Interviewer: A leucine on a strand, with an arginine two places before it, marks this site on the phage PhiH1 repressor protein from Halobacteria. The binder is an antibody Fv.

The target sequence is: MRRHAEWMAHADERIVEFLADYGNHQPSQITDGLAELGPEMDYHPKYVGRRCRTLAAYGLLRNLGNGLYQVTDEGRAYLAGELDASELTRNDE

The starting design is: VH: QVQLVQSGAEVKKPGSSVKVSCKASGGSFRYYAIHWVRQAPGQGLEWMGIILGDGSTTYYNQRFKGRVTITADESTSTAYMELSSLRSEDTAVYYCARLGGVRVTYGGYAVWGQGTLVTVSS VL: DIVMTQTPLSLSVTPGQPASISCRSSQSLEADDGYSQLHWYLQKPGQSPQLLIYEVSNRFSGVPDRFSGSGSGTDFTLKISRVEAEDVGVYYCMQNIINPATFGQGTKLEIK

A model of the two together, with the target as the first chain:
């Protein structure tokens, strides 16, 4: 069972899962891909972009530069129920 | 502190190839994307491509159309850029660069190698 | 590819005077997260580029507050409020909203 945190939005789990399943993408590609998977996942591109930025700050994603994001080992552990996301701290640079 | 240290200057003849190395220190190499950027003498900067430190993913600037090959060796924390079929216009300083940290949210290249001059002359 | 156009290509500035560099892009640099992916670098003589300003207006760590960036859409500006001798070099803007990342032509700043 995945251990969600109060800092997470509902879209975060879908975004991390998408990148784990489909590889590295830009937020607009993630947005389009999620919308194709179901109407309940039809998020606004700017919202997905902001969530990707937050997920990277907490370490579930990694910003590769040039708008690309990758799931981290921590992100995969979260999806597997092996990591408590509430124990992560934000890197606010 | 992360540093990127590049191999030394090279002089090459037209038609040959060059392989430039970029060794990372002080960081989790497998989790970084290494970008390659070149600068011809007196000219601006030109992005060439990117590789993940685990060697799993590459993206290339189409302008180099199969002449560039970027690789990574995780065990030595080293990225490589090889440019083949060299021409005089490939004379440039070649840089490697990356973002400032694993969890940074901005897209600017905060860490740069010292540059490697490649001179192509007959 | 996104074309980045800098003006002027060369500046000669008396120490203590301001300098201003313009960067224009052939299309919007606003990313899906709402941040414009426009960055400024300084390349001092004989050195690698160094990051000055990221995402239009944010000074990178250690950059003096006499440097500031502004702009939106396709039109961006780097300002130096009082030029000092250590500011000499070539200034580049860069976009990386779309691959390939592209740079402006550079603006060479010299002391008069």
């Amino acid at each position: 069972m995945r251990r969600h945190a109060e800092w997470m939005a509902h879209a975060d789990e879908r975004i991390v899962e998408f990148l784990a399943d489909y590889g590295n993408h830009q937020p607009s590609q993630i947005t389009d891909g999620l919308a194709e998977l179901g109407p309940e996942m039809d998020y606004h591109p700017k919202y997905v972009g902001r969530r990707c930025r937050t997920l990277a700050a907490y370490g579930l994603l990694r910003n590769l530069g040039n708008g690309l994001y990758q799931v981290t080992d921590e992100g995969r552990a979260y999806l597997a129920g092996e990591l408590d996301a509430s124990e992560l701290t934000r890197n606010d640079e | 502190q992360v540093q990127l240290v590049q191999s030394g200057a090279e002089v090459k003849k037209p038609g040959s190839s060059v392989k430039v190395s970029c060794k990372a220190s002080g960081g989790s190499f497998r989790y970084y994307a290494i970008h390659w950027v070149r600068q011809a003498p007196g000219q601006g900067l030109e992005w060439m491509g990117i590789i993940l430190g685990d060697g799993s993913t590459t993206y290339y600037n189409q302008r180099f159309k199969g002449r560039v090959t970027i690789t990574a060796d995780e065990s030595t924390s080293t990225a490589y850029m090889e440019l083949s079929s060299l021409r005089s216009e490939d004379t440039a300083v070649y840089y490697c660069a990356r973002l400032g940290g694993v969890r940074v949210t901005y897209g600017g290249y905060a860490v740069w190698g010292q540059g490697t001059l490649v001179t192509v002359s007959s | 590819d996104i074309v980045m156009t800098q003006t002027p290509l060369s500046l000669s500035v008396t120490p203590g005077q301001p300098a201003s560099i313009s960067c224009r892009s052939s299309q919007s640099l606003e990313a899906d997260d709402g941040y414009s992916q426009l960055h400024w670098y300084l390349q001092k003589p004989g050195q690698s580029p160094q990051l000055l300003i990221y995402e239009v207006s944010n000074r990178f760590s250690g950059v003096p507050d006499r440097f500031s960036g502004s702009g939106s859409g396709t039109d961006f500006t780097l300002k130096i409020s009082r030029v000092e001798a250590e500011d000499v070099g070539v200034y580049y803007c860069m976009q990386n909203i779309i691959n390939p990342a592209t740079f402006g032509q550079g603006t060479k700043l010299e002391i008069k």

How should we read the comparisons?

Designer: Every structure and binding outcome here is predicted by computer, not measured. Each round is compared with the incumbent, the best design so far. Numbering runs sequentially along each chain. Binder residues carry VH or VL, and all others, like that leucine, L64, are the target's.

Interviewer: Is VH Y31D better, worse or the same as the start for binding?

Designer: Better, the prediction says, and it becomes the incumbent. The start has no reliable placement on the target. The new CDR-H1 aspartate forms a salt bridge and a backbone hydrogen bond with R62, so a negative charge, which tyrosine lacks, plausibly anchors the loop.

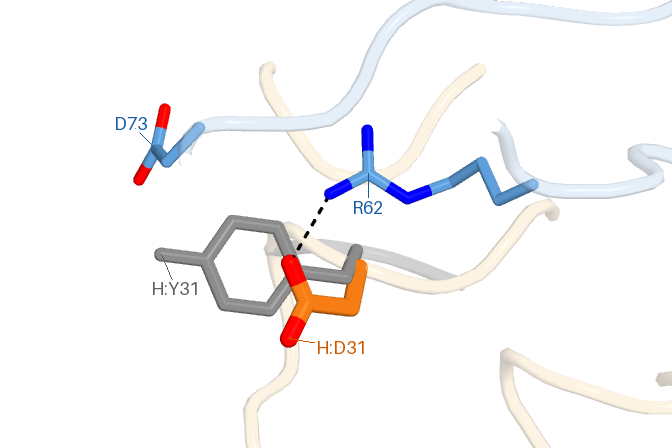
VH Y31D near target R62 and D73, with the old side chain gray, the new one orange and target residues blue. These views use one predicted model apiece and draw its polar contacts as dashes; the text goes by what most predictions agree on, which may be fewer bonds.

Interviewer: Rate VH R103S as positive, negative or null for affinity.

Designer: Strongly negative, as modelled, so the arginine stays. From CDR-H3 it lies against G59 and N91 and hydrogen bonds to the T89 backbone. With serine, no dependable pose emerges, perhaps because this incumbent needs arginine's reach.

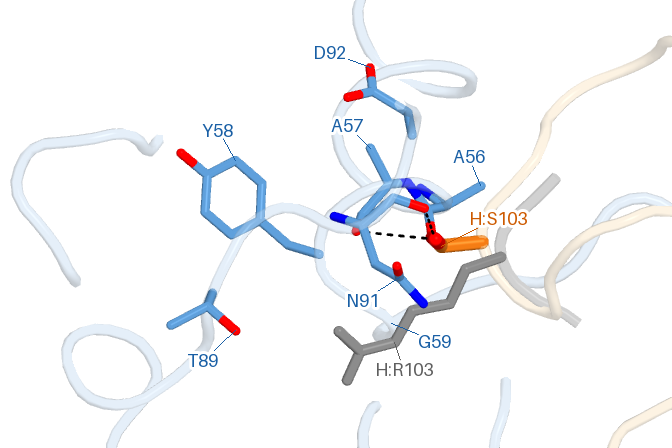
VH R103S near target G59, T89 and N91.

Interviewer: Real talk, is VH L52A bad news for binding?

Designer: No, predicted binding rises sharply, and the mutation is kept. Both side chains touch L64 from CDR-H2, but the smaller may let the antibody settle closer. VH S56 gains hydrogen bonds to N24 and Q70, and VH R30 a backbone hydrogen bond to R62, while VH V104 leaves E93.

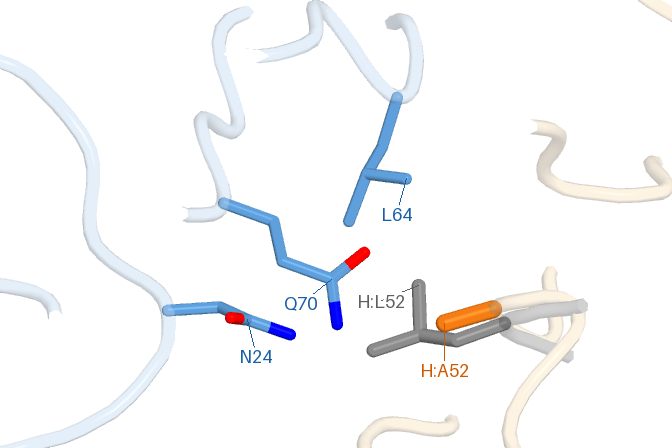
VH L52A near target N24, L64 and Q70.

Interviewer: Is the combination of VH A33F, VH H35S and VL D32A better, worse or the same?

Designer: Far worse in the prediction, so it is dropped. In the incumbent, VH A33 rests on L64, VH H35 hydrogen bonds to the L64 backbone and touches G65, and VL D32 bonds to the S28 backbone. The variant has no convincing pose. Crowding by phenylalanine or the loss of hydrogen bonds could be responsible.

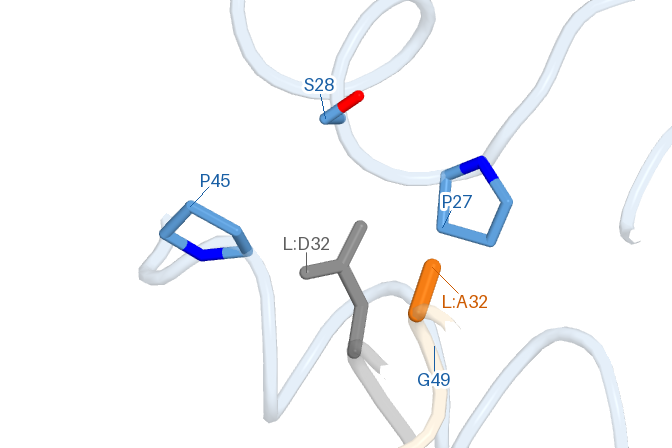
VL D32A near target P27, S28, P45 and G49.

Interviewer: How do you rate VH I50F with VL Q37K and VL I98G?

Designer: Strongly positive for predicted affinity, and all three carry forward. At VH 50, isoleucine's contact with L64 gives way to an aromatic ring against L68, a sensible hydrophobic pairing. VL G98 grazes Q26 and N66, where isoleucine held nothing steadily. VL Q37 only brushed R53, and lysine puts a like charge near it, which looks unhelpful. Elsewhere, VH Y106 gains R53 and D92, while VH H35 loses G65 and VH R103 loses Y58 and G59. No single mutation can take the credit.

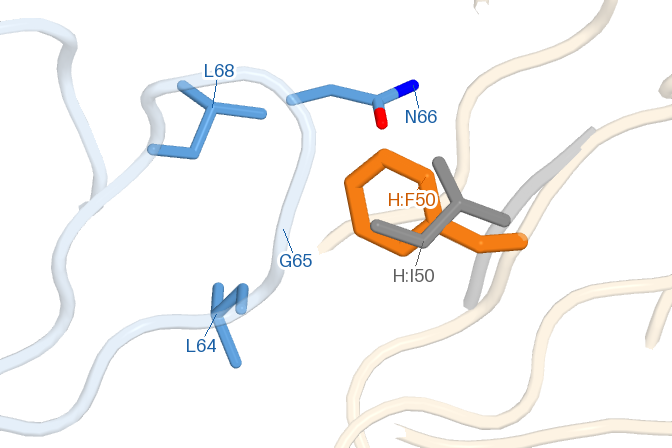
VH I50F near target L64, G65, N66 and L68.

Interviewer: Is VH G107S bad news?

Designer: No, the prediction is neutral, and the incumbent stands. Serine gives this CDR-H3 position a hydrogen bond to N63, where glycine had no lasting contact. VH H35 and VH R103 regain contacts, but VH Y106 loses R53 and D92, so the changes may cancel.

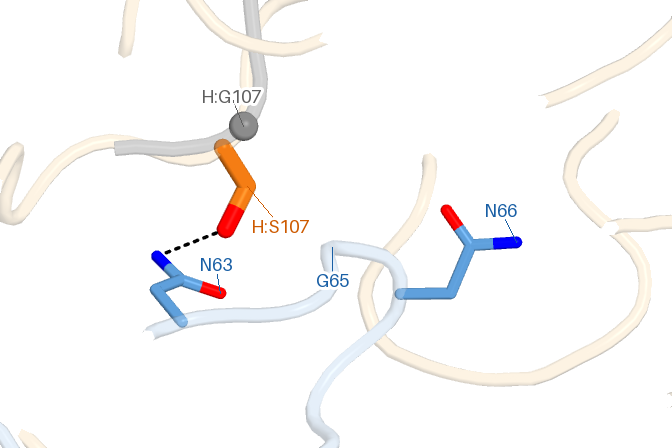
VH G107S near target N63, G65 and N66.

Interviewer: Is VH V104L better, worse or the same?

Designer: About the same, as computed, so valine stays. It lies against D92 and E93 at the target's tail, whereas leucine makes no consistent contact. A hydrophobic side chain touching that acidic tail seems to be worth little.

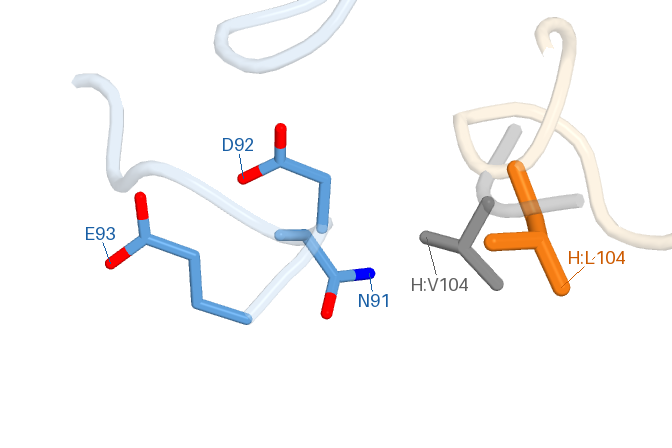
VH V104L near target N91, D92 and E93.

Interviewer: Rate VH R103S again, now on this incumbent.

Designer: Null for predicted affinity, and it isn't kept. Arginine now only skims N91, and serine lightly touches A56, A57, N91 and D92. The mutation that was so costly earlier is probably tolerated because the interface has stopped leaning on this side chain.

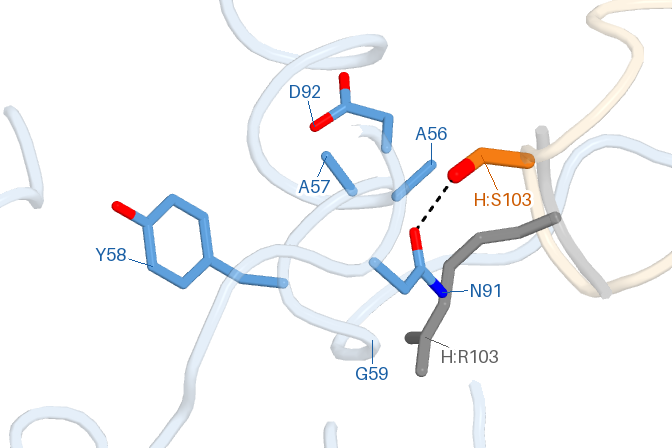
VH R103S near target A56, A57, N91 and D92.

Interviewer: Frankly, is VH L99W bad news?

Designer: No, modelled binding is about level, and leucine remains. From CDR-H3 it covers N63, L64 and G65. Tryptophan still covers L64 and G65 and hydrogen bonds to N63, so there appears to be room for it. VL N96 gains a hydrogen bond to N66, while VH Y106 lets go of D92.

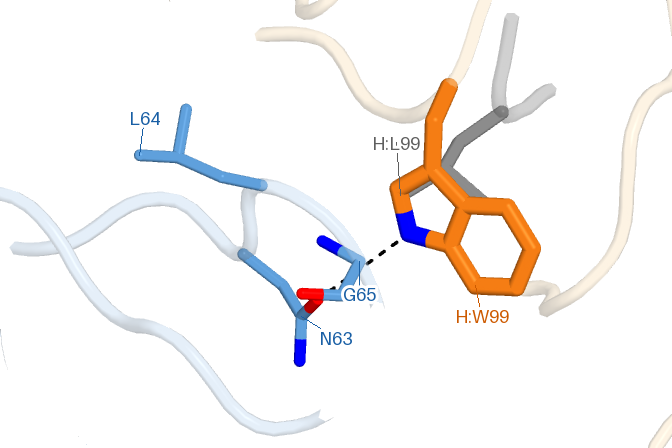
VH L99W near target N63, L64 and G65.

Interviewer: How do VH Y32S, VH R103Y and VL P100L together compare with the incumbent?

Designer: Far worse by prediction, so they are set aside. The mutated positions hardly touch the target before or after, and their own contacts don't explain it. The harm may be indirect: VH R30 loses its salt bridge to D73, and VL N99 its hold on N66. Replacing the neighboring proline could reshape CDR-L3, but this round can't isolate that.

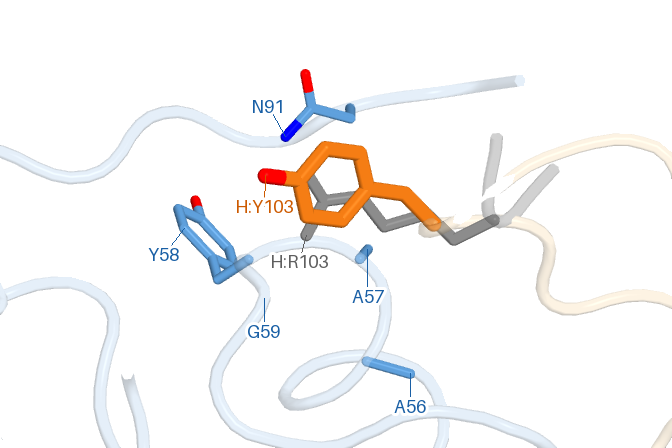
VH R103Y near target Y58, G59 and N91.

Interviewer: Positive, negative or null for VH L99P?

Designer: Negative for expected affinity, so leucine stays. Proline only grazes L64 and G65, giving up leucine's close fit along N63 to G65, and it restricts the backbone. New hydrogen bonds from VH V102 to N91, and from VH Y109 and VL N96 to N66, apparently don't compensate.

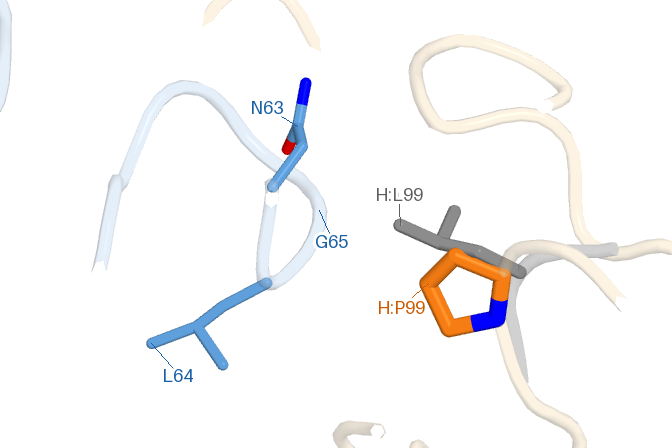
VH L99P near target N63, L64 and G65.

Interviewer: Is VH L99N with VL D32F and VL N96T bad news?

Designer: Yes, predicted binding suffers badly, and none is kept. Polar VH N99 has only a faint touch on N63 and L64, and VL T96 loosens asparagine's contact with N66. VL F32 spreads over S28, P45 and K46, where aspartate met just P45. Weaker packing at VH 99 would echo the proline result, though any of the three could contribute.

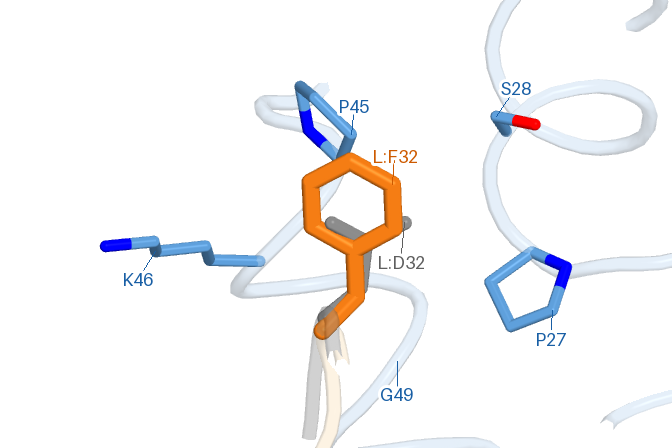
VL D32F near target S28, P45 and K46.

Interviewer: Better, worse or the same for VH F50W, VH R103Q and VH V104N together?

Designer: Far worse, as modelled, and the incumbent holds. Tryptophan reaches L64 as well as L68, glutamine loses arginine's faint touch on N91, and asparagine only brushes N91 and D92. Since VH 103 and VH 104 each tolerate another substitution, an oversized ring at VH 50 is a reasonable suspect, but an unproven one.

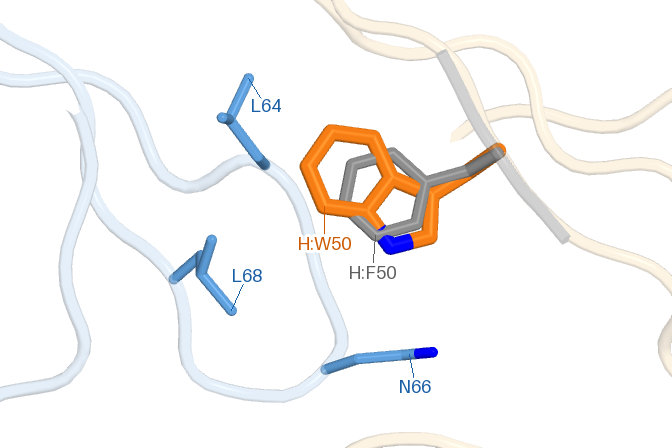
VH F50W near target L64, N66 and L68.

Interviewer: Rate VL D33G for affinity.

Designer: Strongly negative in the prediction, so aspartate stays. From CDR-L1 it sits against G49 and R53 on a target helix, forming a salt bridge with R53. Glycine merely skims that helix, and VH S56 also loses its hydrogen bond to N24. Although VL D32 gains bonds to S28, the missing charge pair probably matters more, and glycine may also loosen the loop.

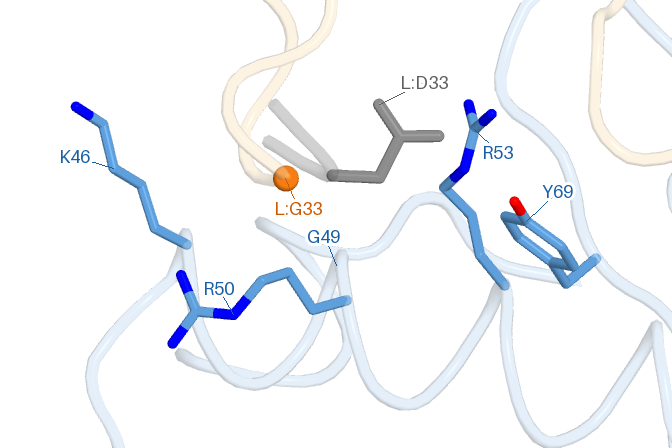
VL D33G near target K46, G49, R50 and R53.

Interviewer: Real talk, is VH R103Y alone bad news?

Designer: No, it is computed to be neutral, and the incumbent is unchanged. Tyrosine lies against G59 and N91, where arginine hardly reached N91, but VH Y106 loses D92. This suggests that the earlier drop involved VH Y32S, VL P100L or the combination.

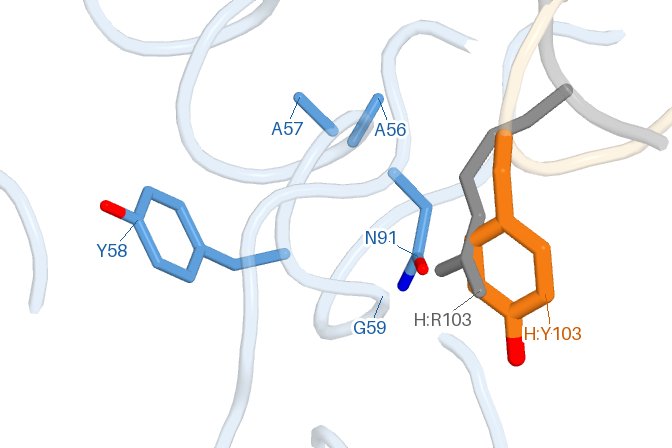
VH R103Y near target A57, Y58, G59 and N91.

Interviewer: Is VH R30W with VH Y106R and VL E55N better, worse or the same?

Designer: Far worse for predicted binding, so it is discarded. VH R30W gives up the D73 salt bridge and the backbone hydrogen bond to R62. VH Y106R trades R53 and D92 for a slight touch on E93. VL E55N, in CDR-L2, removes a salt bridge to R53, and VL D33 loses its own. Broken charge pairs plausibly outweigh the new contacts of VH V102 and VH R103, though the blame can't be divided.

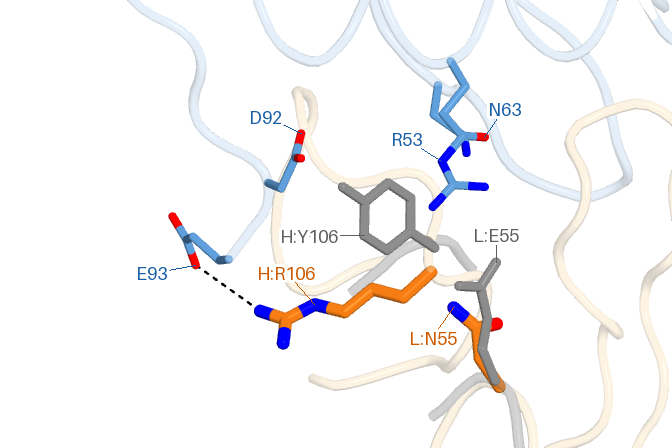
VH Y106R and VL E55N near target R53, N63, D92 and E93.

Interviewer: How do you rate VL D32M?

Designer: Null, going by the prediction, so aspartate remains. Methionine keeps the P45 contact and adds P27 and K46. VH H35 and VH R103 gain packing, while VH Y106 loses R53 and D92. Unlike its neighbor VL D33, this position doesn't appear to need a charge.

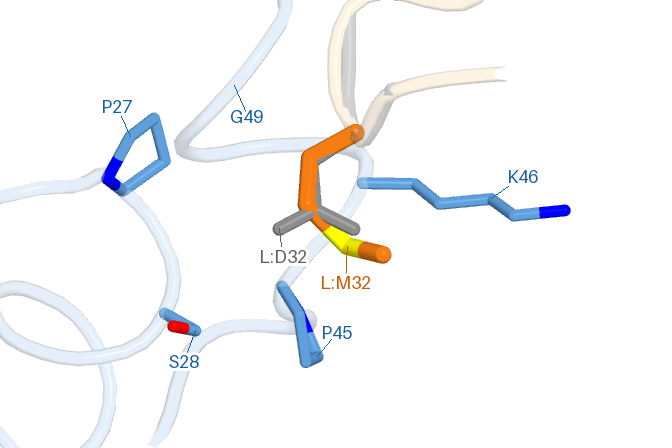
VL D32M near target P27, P45 and K46.

Interviewer: Which design ranks best overall?

Designer: The incumbent from round five, with VH Y31D, VH I50F, VH L52A, VL Q37K and VL I98G. It is predicted to bind far better than the start, with a confidently modelled interface.

Its sequence is: VH: QVQLVQSGAEVKKPGSSVKVSCKASGGSFRDYAIHWVRQAPGQGLEWMGFIAGDGSTTYYNQRFKGRVTITADESTSTAYMELSSLRSEDTAVYYCARLGGVRVTYGGYAVWGQGTLVTVSS VL: DIVMTQTPLSLSVTPGQPASISCRSSQSLEADDGYSKLHWYLQKPGQSPQLLIYEVSNRFSGVPDRFSGSGSGTDFTLKISRVEAEDVGVYYCMQNIGNPATFGQGTKLEIK

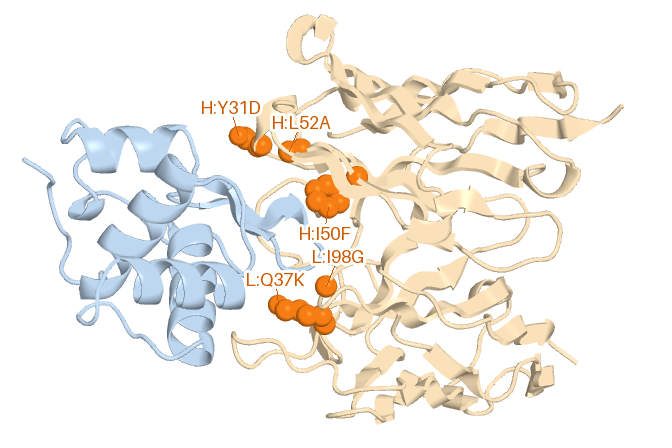
The whole final complex, with the target pale blue, the binder pale orange and side chains that differ from the start as orange spheres.

Interviewer: So what does this target want from a binder?

Designer: The predictions favor a fitted hydrophobic center flanked by charge pairs. Around L64, that means a small side chain at VH 52 and a substantial hydrophobic one, leucine or tryptophan, at VH 99. The best design also has VH A33 and VH H35 at L64 and VH F50 against L68, though these vary only in combinations.

On the flanks, they favor acids facing the target's arginines: VH D31 at R62, and VL D33, probably helped by VL E55, at R53. VH R30 pairs with D73 and VL E30 with K46, while polar CDR-H2 residues meet N24 and Q70, and CDR-L3 asparagines meet N66.

They disfavor removing the acid at VL 33, putting proline at VH 99 and, less certainly, adding bulk at VH 33 or going beyond phenylalanine at VH 50. In the best design, VH 103, VH 104, VH 107 and VL 32 tolerate the single substitutions tried, but extra contacts there bring no predicted gain.